Researcher: The target is a nucleotide-binding universal stress protein of the UspA family, from Pseudomonadota, possibly just one domain: MFRNILLPVNLTEGPHSPRALEAALEYARRDGAHLYVLEVLPDYGLPVVASFFPPEARAAAVRETEQQLADFVRRHVPEGVAVTAVVREGRPYEQILEEAGRHRIDLIVIPSRHMGTMEGFLLGSTAEKVVRHARCSVLVVRD

The starting antibody Fv is: VH: EVQLVESGGGLVQPGGSLRLSCAASGFNIKYAFMNWVRQAPGKGLEWVGFIFSKDYEDTTEYSTSVKGRFTISRDNSKNTLYLQMNSLRAEDTAVYYCARFGDNGSLAFWGQGTLVTVSS VL: DIQMTQSPSSLSASVGDRVTITCRASSSISELHWYQQKPGKAPKLLIYDASDLLSGVPSRFSGSGSGTDYTLTISSLQPEDFATYYCQQAESLPFTFGQGTKLEIK

Co-folded model of the target and the binder:
Amino acid sequence: MFRNILLPVNLTEGPHSPRALEAALEYARRDGAHLYVLEVLPDYGLPVVASFFPPEARAAAVRETEQQLADFVRRHVPEGVAVTAVVREGRPYEQILEEAGRHRIDLIVIPSRHMGTMEGFLLGSTAEKVVRHARCSVLVVRD
Amino acid sequence: EVQLVESGGGLVQPGGSLRLSCAASGFNIKYAFMNWVRQAPGKGLEWVGFIFSKDYEDTTEYSTSVKGRFTISRDNSKNTLYLQMNSLRAEDTAVYYCARFGDNGSLAFWGQGTLVTVSS
Amino acid sequence: DIQMTQSPSSLSASVGDRVTITCRASSSISELHWYQQKPGKAPKLLIYDASDLLSGVPSRFSGSGSGTDYTLTISSLQPEDFATYYCQQAESLPFTFGQGTKLEIK
Repeated sequence: MFRNILLPVNLTEGPHSPRALEAALEYARRDGAHLYVLEVLPDYGLPVVASFFPPEARAAAVRETEQQLADFVRRHVPEGVAVTAVVREGRPYEQILEEAGRHRIDLIVIPSRHMGTMEGFLLGSTAEKVVRHARCSVLVVRD
Repeated sequence: EVQLVESGGGLVQPGGSLRLSCAASGFNIKYAFMNWVRQAPGKGLEWVGFIFSKDYEDTTEYSTSVKGRFTISRDNSKNTLYLQMNSLRAEDTAVYYCARFGDNGSLAFWGQGTLVTVSS
Repeated sequence: DIQMTQSPSSLSASVGDRVTITCRASSSISELHWYQQKPGKAPKLLIYDASDLLSGVPSRFSGSGSGTDYTLTISSLQPEDFATYYCQQAESLPFTFGQGTKLEIK
């Protein structure tokens, strides 16, 4: 059913979401799909990030993140699953949507975290924007 | 869940010093952009400063009203943000909040605040 | 510094009323956020990116605008909406808030 699956991860927040990874792996194995694992190095939409950090310093941060992501994929993605690790910099939801277009992604698997002191359960702004704007199927995995 | 709990507020004399703490849980403070925002009694909100994530070398920035007197730092082993306040003035009297950016540059997560009173 | 000017500074209204609060930036900005604060409580994010409601915020809240002029609208005021509202820019340092709009029950 699915041919290209995008799994955004955030290795810098506490425990990664094992349920989202396991769901993405289940679909990848079942359908023989290509798994794209994306980490976004966030700038939080803050224009000041570019003014304080020139391109060379930002490229170094991206390379460090690429090493961390490669280690994550090696530890957690079984042999036999076709996988590509990708690091982007920017606003997470924008980079997720752009990456989905680059690889003709037909399923995005995205975790939804409960937001702390806010009343009731709230989707994070990334998940909400991805669901609203994606042109493909989105699986929101609640932890 | 994301939680932020400030502590260390109290009464201090002008010219004195005080260190505020913000204990974080539900995320790794090392990789977050963390903010201090204050509110004088009966007044509006004023951004005090922030610290960039470790990926951006923990760079700090401050409002002009506090620059040179206040220092933001974090202790990653305790998952705790600090605000060191020196040379305190009466106009620094406020409730001090720590806050974390959401995915979009908005302050999506706030602590409950801690009161600092600067009075002789 | 980008100054954020809210209008009005205070407003009295009845349950069921439509309320509009404006926020003007002293120079063009790309992102604006709205917060609600009740007495004795921390501010609470309502609207991000000018018009996007945070999950769990009632649909009676809406935001619009771009450039220098932004608006928060409450379409049918409820008792729990009486609070102080702040706009905030994160375009450039220092990050700045509007002076606030206090919304009181008539």

Where does it sit?

Modeller: Over a largely hydrophobic target patch of Tyr44, Leu46, Val48, Val49, Phe52 and Phe53, reaching the polar Glu13, Glu89, Arg91, Thr126 and Lys129. Numbering is sequential along each chain, not by an antibody scheme. All structures and outcomes here come from computation, not experiment.

Researcher: The first step swaps heavy-chain Gly26 to Phe and Asn28 to His, and light-chain Ser92 to Ile. What happens?

Modeller: It is predicted to be tolerated, and the start remains the running best. All three original residues only graze the target. His28 now rests against target Glu13, while Phe26 and Ile92 find no lasting partner. Contacts gained and lost elsewhere seem to balance.

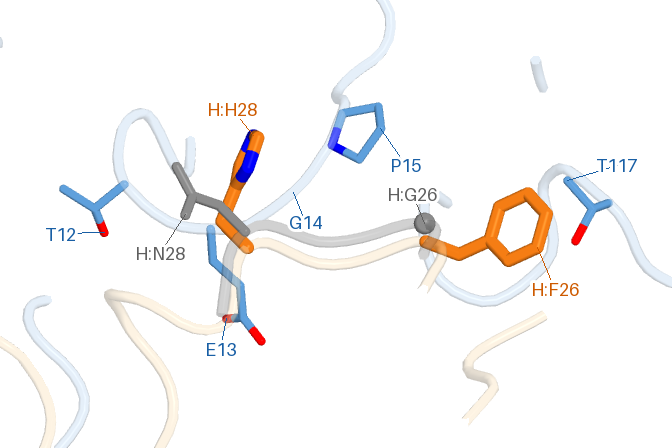
Heavy-chain Asn28 to His and Gly26 to Phe near target Thr12 and Glu13, with old side chains gray, new ones orange and target residues blue. Dashes in these pictures mark polar contacts in a single prediction; the text follows the consensus of the predictions, so the two can differ.

Researcher: What about heavy-chain Phe50 to Ser with light-chain Ser92 to Thr?

Modeller: A predicted loss, with no reliable pose. Phe50 brushes target Leu46 and Val48, and Ser92 brushes Val48. Since position 92 accepts Ile in the previous combination, I suspect the missing ring, which may support the hydrophobic surface.

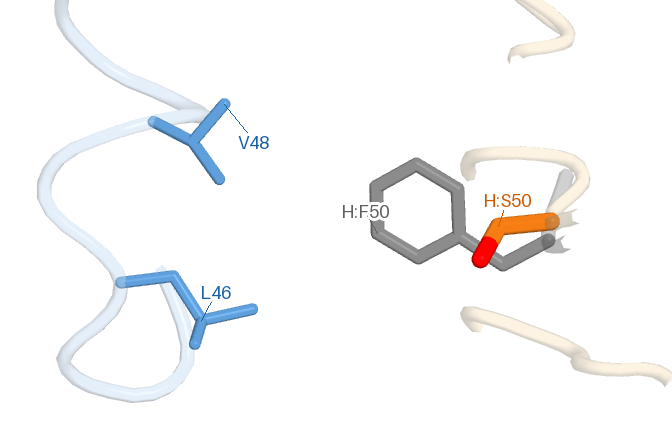
Heavy-chain Phe50 to Ser beside target Leu46 and Val48.

Researcher: And heavy-chain Phe101 to Ile, with light-chain Ile29 to Leu and Ala50 to Thr?

Modeller: That is predicted to impair binding. Ile101, in CDR-H3, keeps the packing on target Tyr44 and Leu46, though perhaps less snugly than a flat ring. Neither light-chain position holds a contact before or after, but light-chain Glu31 loses its salt bridge to target Arg91. The cause is unclear.

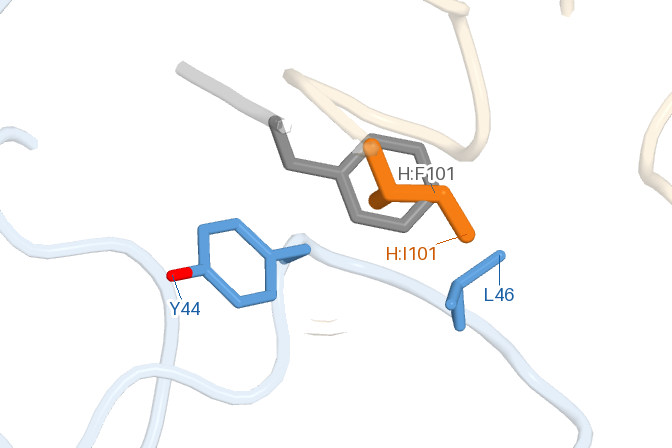
Heavy-chain Phe101 to Ile beside target Tyr44 and Leu46.

Researcher: How does heavy-chain Phe33 to Tyr fare with light-chain Leu93 to Trp?

Modeller: It is predicted to be very damaging, and the complex cannot be placed confidently. Phe33, in CDR-H1, lies against target Tyr44, Leu46 and Val49, and Leu93, in CDR-L3, against target Val48 and Phe52. An added hydroxyl or a bulky indole could crowd these hydrophobic contacts.

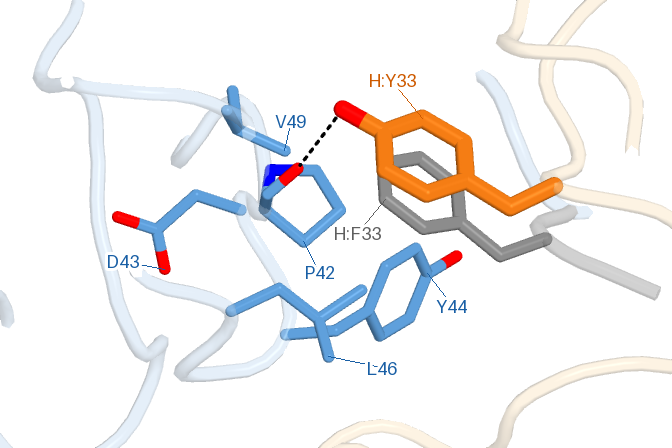
Heavy-chain Phe33 to Tyr among target Tyr44, Leu46 and Val49.

Researcher: Take heavy-chain Asp103 to Glu and Gly105 to Asp, both in CDR-H3.

Modeller: A large predicted loss, leaving the pose uncertain. Asp103 hydrogen-bonds to target Thr126, including its backbone, and Gly105 pairs backbone to backbone with target Tyr44. Glu may overreach, or a side chain at 105 may distort the loop.

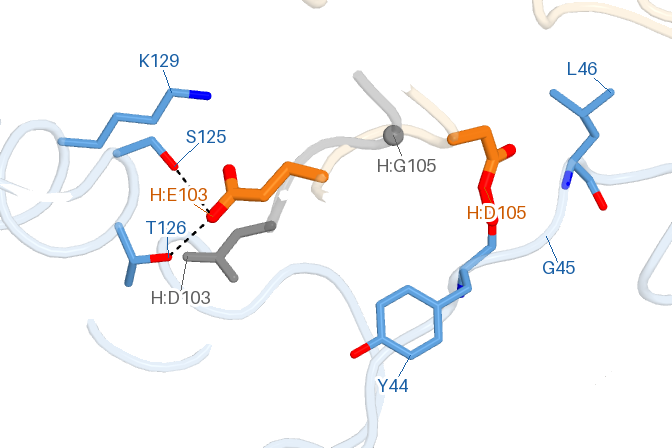
Heavy-chain Asp103 to Glu and Gly105 to Asp near target Tyr44 and Thr126.

Researcher: Suppose heavy-chain Phe33 to Tyr comes with heavy-chain Phe109 to Ser.

Modeller: This is predicted to be very harmful, again without a dependable pose. Ser would give up the ring that packs on target Met115. Tyr33 now features in two large losses, suggesting its hydroxyl suits the patch poorly, although it is never tested alone.

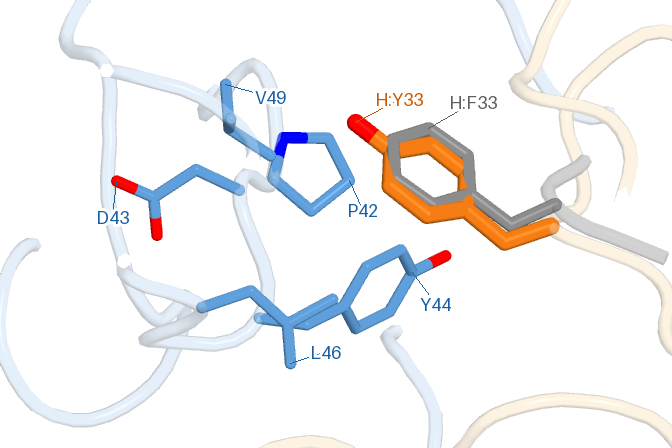
Heavy-chain Phe33 to Tyr with target Asp43, Tyr44, Leu46 and Val49.

Researcher: What of heavy-chain Tyr31 to Met and Asp55 to Glu?

Modeller: The pair is predicted to be harmless, so the running best is unchanged. Met31 packs on target Thr12 as Tyr does, adding a backbone hydrogen bond to target Tyr44. Glu55 keeps Asp's contact with target Leu41. Both positions appear to allow some variety.

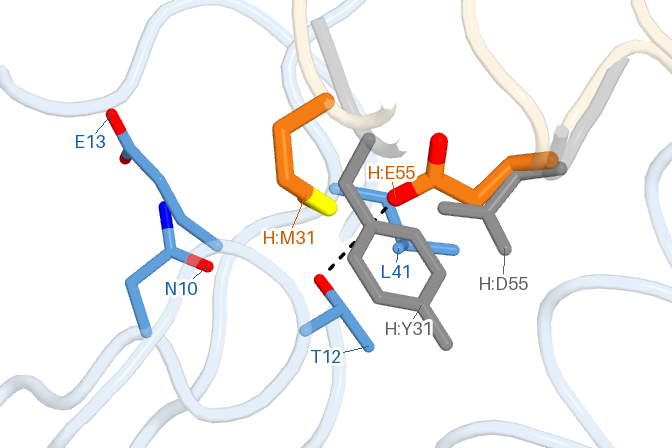
Heavy-chain Asp55 to Glu and Tyr31 to Met near target Leu41 and Thr12.

Researcher: Then heavy-chain Tyr56 to Ser with light-chain Asp52 to Lys?

Modeller: Binding is predicted to be severely impaired, and no trustworthy pose emerges. Tyr56, in CDR-H2, packs on target Val49 and Phe53 and hydrogen-bonds to target Glu89; Ser is probably too short for either job. Lys52 puts a positive charge where Asp forms a salt bridge with target Lys129. Either could be responsible.

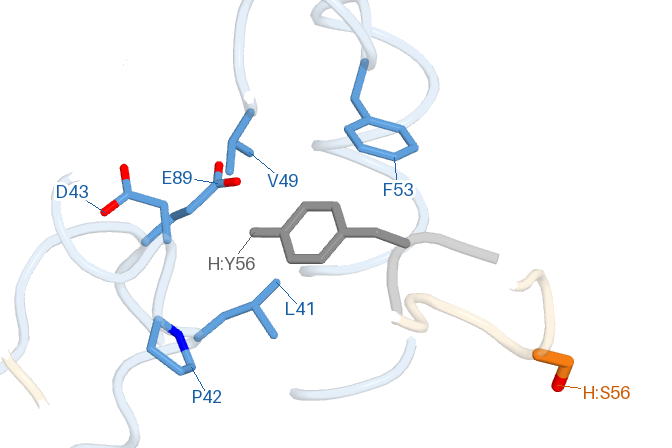
Heavy-chain Tyr56 to Ser, laid onto the earlier design's pose, near target Val49, Phe53 and Glu89.

Researcher: How about heavy-chain Tyr31 to Trp, with light-chain Ser55 to Arg and Leu93 to Tyr?

Modeller: A large predicted loss, with the binder's placement unresolved. All three swaps enlarge a contacting residue: Tyr31 meets target Thr12, Ser55 hydrogen-bonds to the backbone of target Leu123, and Leu93 meets target Val48 and Phe52. Crowding is plausible, and both aromatics tried at 93 accompany large losses.

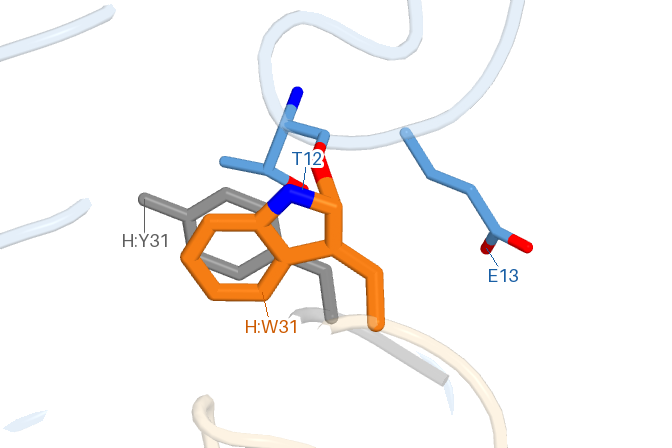
Heavy-chain Tyr31 to Trp beside target Thr12 and Glu13.

Researcher: What follows from heavy-chain Glu57 to Lys and Ala108 to Glu?

Modeller: This step is predicted to be advantageous and becomes the running best. Neither position touches the target steadily, before or after. Heavy-chain Phe52 gains packing on target Phe52, but that also appears in steps that bring no gain, so the contacts don't explain the result.

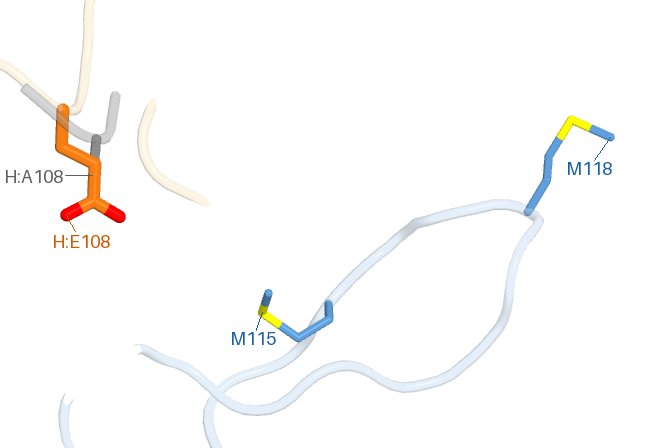
Heavy-chain Ala108 to Glu with target Met115 and Met118.

Researcher: On that design, heavy-chain Tyr56 to Gln and light-chain Ser55 to Gly?

Modeller: They are predicted to be very damaging. Gln56 keeps target Phe53 but loses Val49 and the bond to Glu89. Gly55 drops the bond to target Leu123. Heavy-chain Phe33, Asp55 and Gly105 also lose contacts, suggesting that the interface loosens beyond the swapped positions.

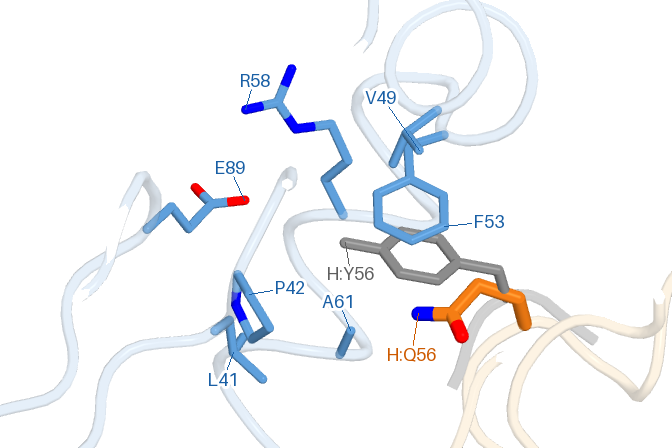
Heavy-chain Tyr56 to Gln near target Val49, Phe53 and Glu89.

Researcher: And heavy-chain Tyr31 to Phe, Phe52 to Ile and Gly102 to Arg?

Modeller: These are predicted to impair binding greatly, and the pose is left in doubt. In the running best, Tyr31 meets target Thr12, heavy-chain Phe52 covers target Val49, Phe52 and Phe53, and Gly102 skims target Tyr44. Arg may not fit where Gly sits, though the other swaps could contribute.

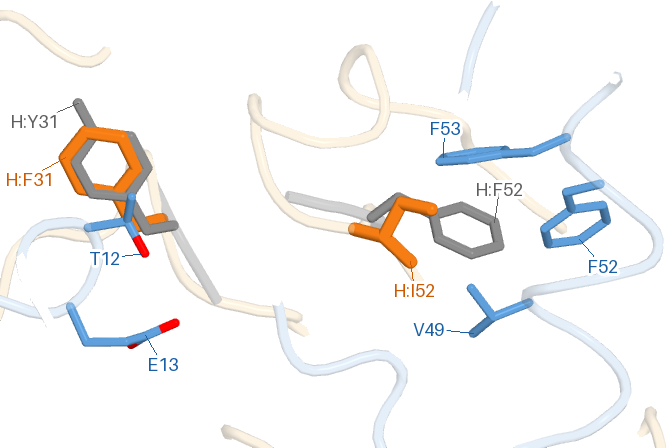
Heavy-chain Tyr31 to Phe and Phe52 to Ile near target Thr12, Val49, Phe52 and Phe53.

Researcher: What about light-chain Glu31 to Lys, Leu32 to Val and Ala90 to Leu?

Modeller: A predicted gain, and all three carry forward. Leu90 packs on target Leu46, which Ala only grazes, while position 32 stays out of contact. Lys31 gives up packing on target Pro47 and trades the Arg91 salt bridge for a nearby like charge, normally a cost.

The heavy chain adjusts too. Asn104 gains hydrogen bonds to target Arg91 and Ser125, and Asn28 to target Glu13, while Tyr56, Arg100 and Gly105 lose their links to target Glu89, Glu13 and Tyr44, respectively. The new packing and bonds may outweigh the losses, but no swap is isolated.

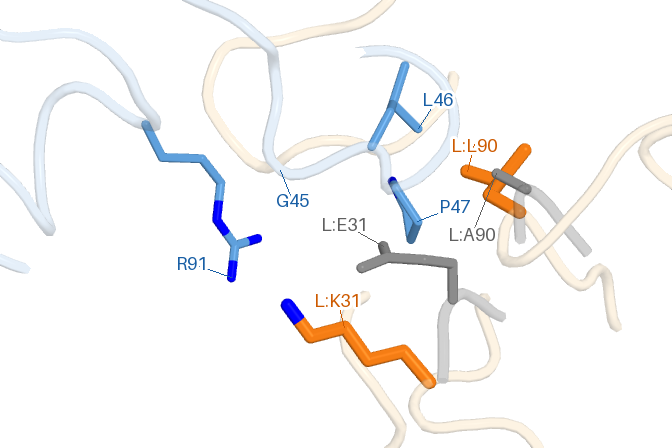
Light-chain Glu31 to Lys and Ala90 to Leu near target Leu46, Pro47 and Arg91.

Researcher: From there, heavy-chain Phe52 to Leu and Asp55 to His?

Modeller: The pair is predicted to improve binding and joins the running best. Leu52 only skims target Phe53, where Phe packs on both Val49 and Phe53. His55 keeps the contact with target Leu41, perhaps a better match than a charged Asp. Heavy-chain Phe50 now packs on target Val48, and heavy-chain Tyr56 regains its bond to target Glu89, so the smaller Leu may let its neighbours settle.

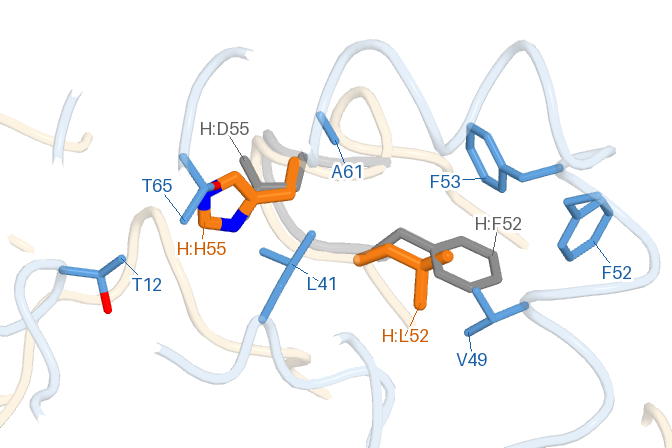
Heavy-chain Asp55 to His and Phe52 to Leu near target Leu41, Val49 and Phe53.

Researcher: And heavy-chain Asn28 to Leu and Phe109 to Arg, with light-chain Phe95 to Asp?

Modeller: That is predicted to be very harmful. Leu28 trades the backbone bond to target Glu13 for packing on target Gly14. Position 109, by now out of contact, only brushes target Met115 as Arg. Asp95 loses Phe's light touch on target Leu46 and Val48. Heavy-chain Lys54 and Arg100 gain salt bridges, but heavy-chain Phe33 and Asn104 lose contacts. Charges replacing rings may disturb the antibody's own packing.

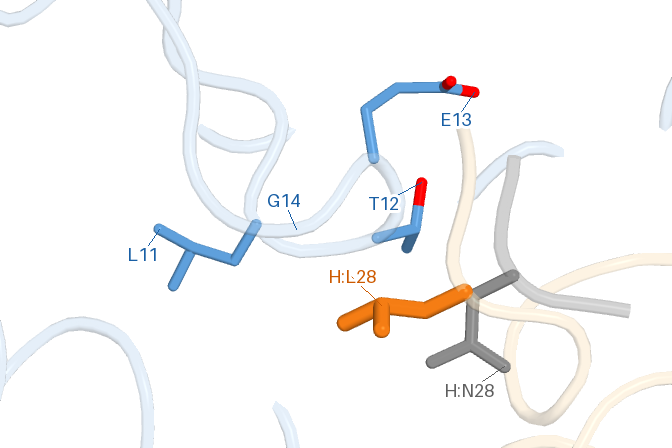
Heavy-chain Asn28 to Leu near target Glu13 and Gly14.

Researcher: Which design is best overall?

Modeller: The one carrying heavy-chain Phe52 to Leu, Asp55 to His, Glu57 to Lys and Ala108 to Glu, with light-chain Glu31 to Lys, Leu32 to Val and Ala90 to Leu. It shows a large predicted gain over the start, with a confidently modelled interface.

Its sequence is: VH: EVQLVESGGGLVQPGGSLRLSCAASGFNIKYAFMNWVRQAPGKGLEWVGFILSKHYKDTTEYSTSVKGRFTISRDNSKNTLYLQMNSLRAEDTAVYYCARFGDNGSLEFWGQGTLVTVSS VL: DIQMTQSPSSLSASVGDRVTITCRASSSISKVHWYQQKPGKAPKLLIYDASDLLSGVPSRFSGSGSGTDYTLTISSLQPEDFATYYCQQLESLPFTFGQGTKLEIK

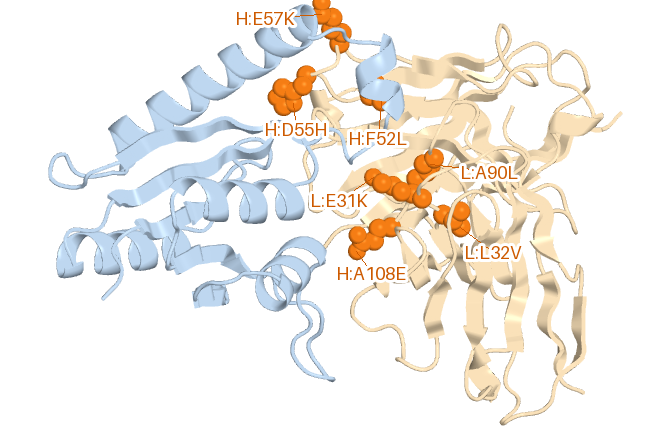
The final complex, with the target pale blue, the binder pale orange and side chains that differ from the start as orange spheres.

Researcher: So what does this target want from a binder?

Modeller: The predictions favor close hydrophobic cover of the target's Tyr44 to Phe53 stretch: Phe at heavy-chain 33, 50 and 101, Leu at light-chain 90 and 93, and heavy-chain Tyr56, which also hydrogen-bonds to target Glu89.

Around that, they favor short polar side chains: heavy-chain Asp103 and Asn104 at target Thr126 and Ser125, light-chain Asp49 and Asp52 at target Arg91 and Lys129, and light-chain Ser55 at the target Leu123 backbone. Heavy-chain 31 and 55 allow some variety.

Because swaps come in groups, the cautions are inferences. On the heavy chain, the predictions favor avoiding Tyr at 33, smaller residues at 56, and charged replacements for Gly102, Gly105 or Phe109. On the light chain, they argue against aromatics at 93, Lys at 52 and Asp at 95.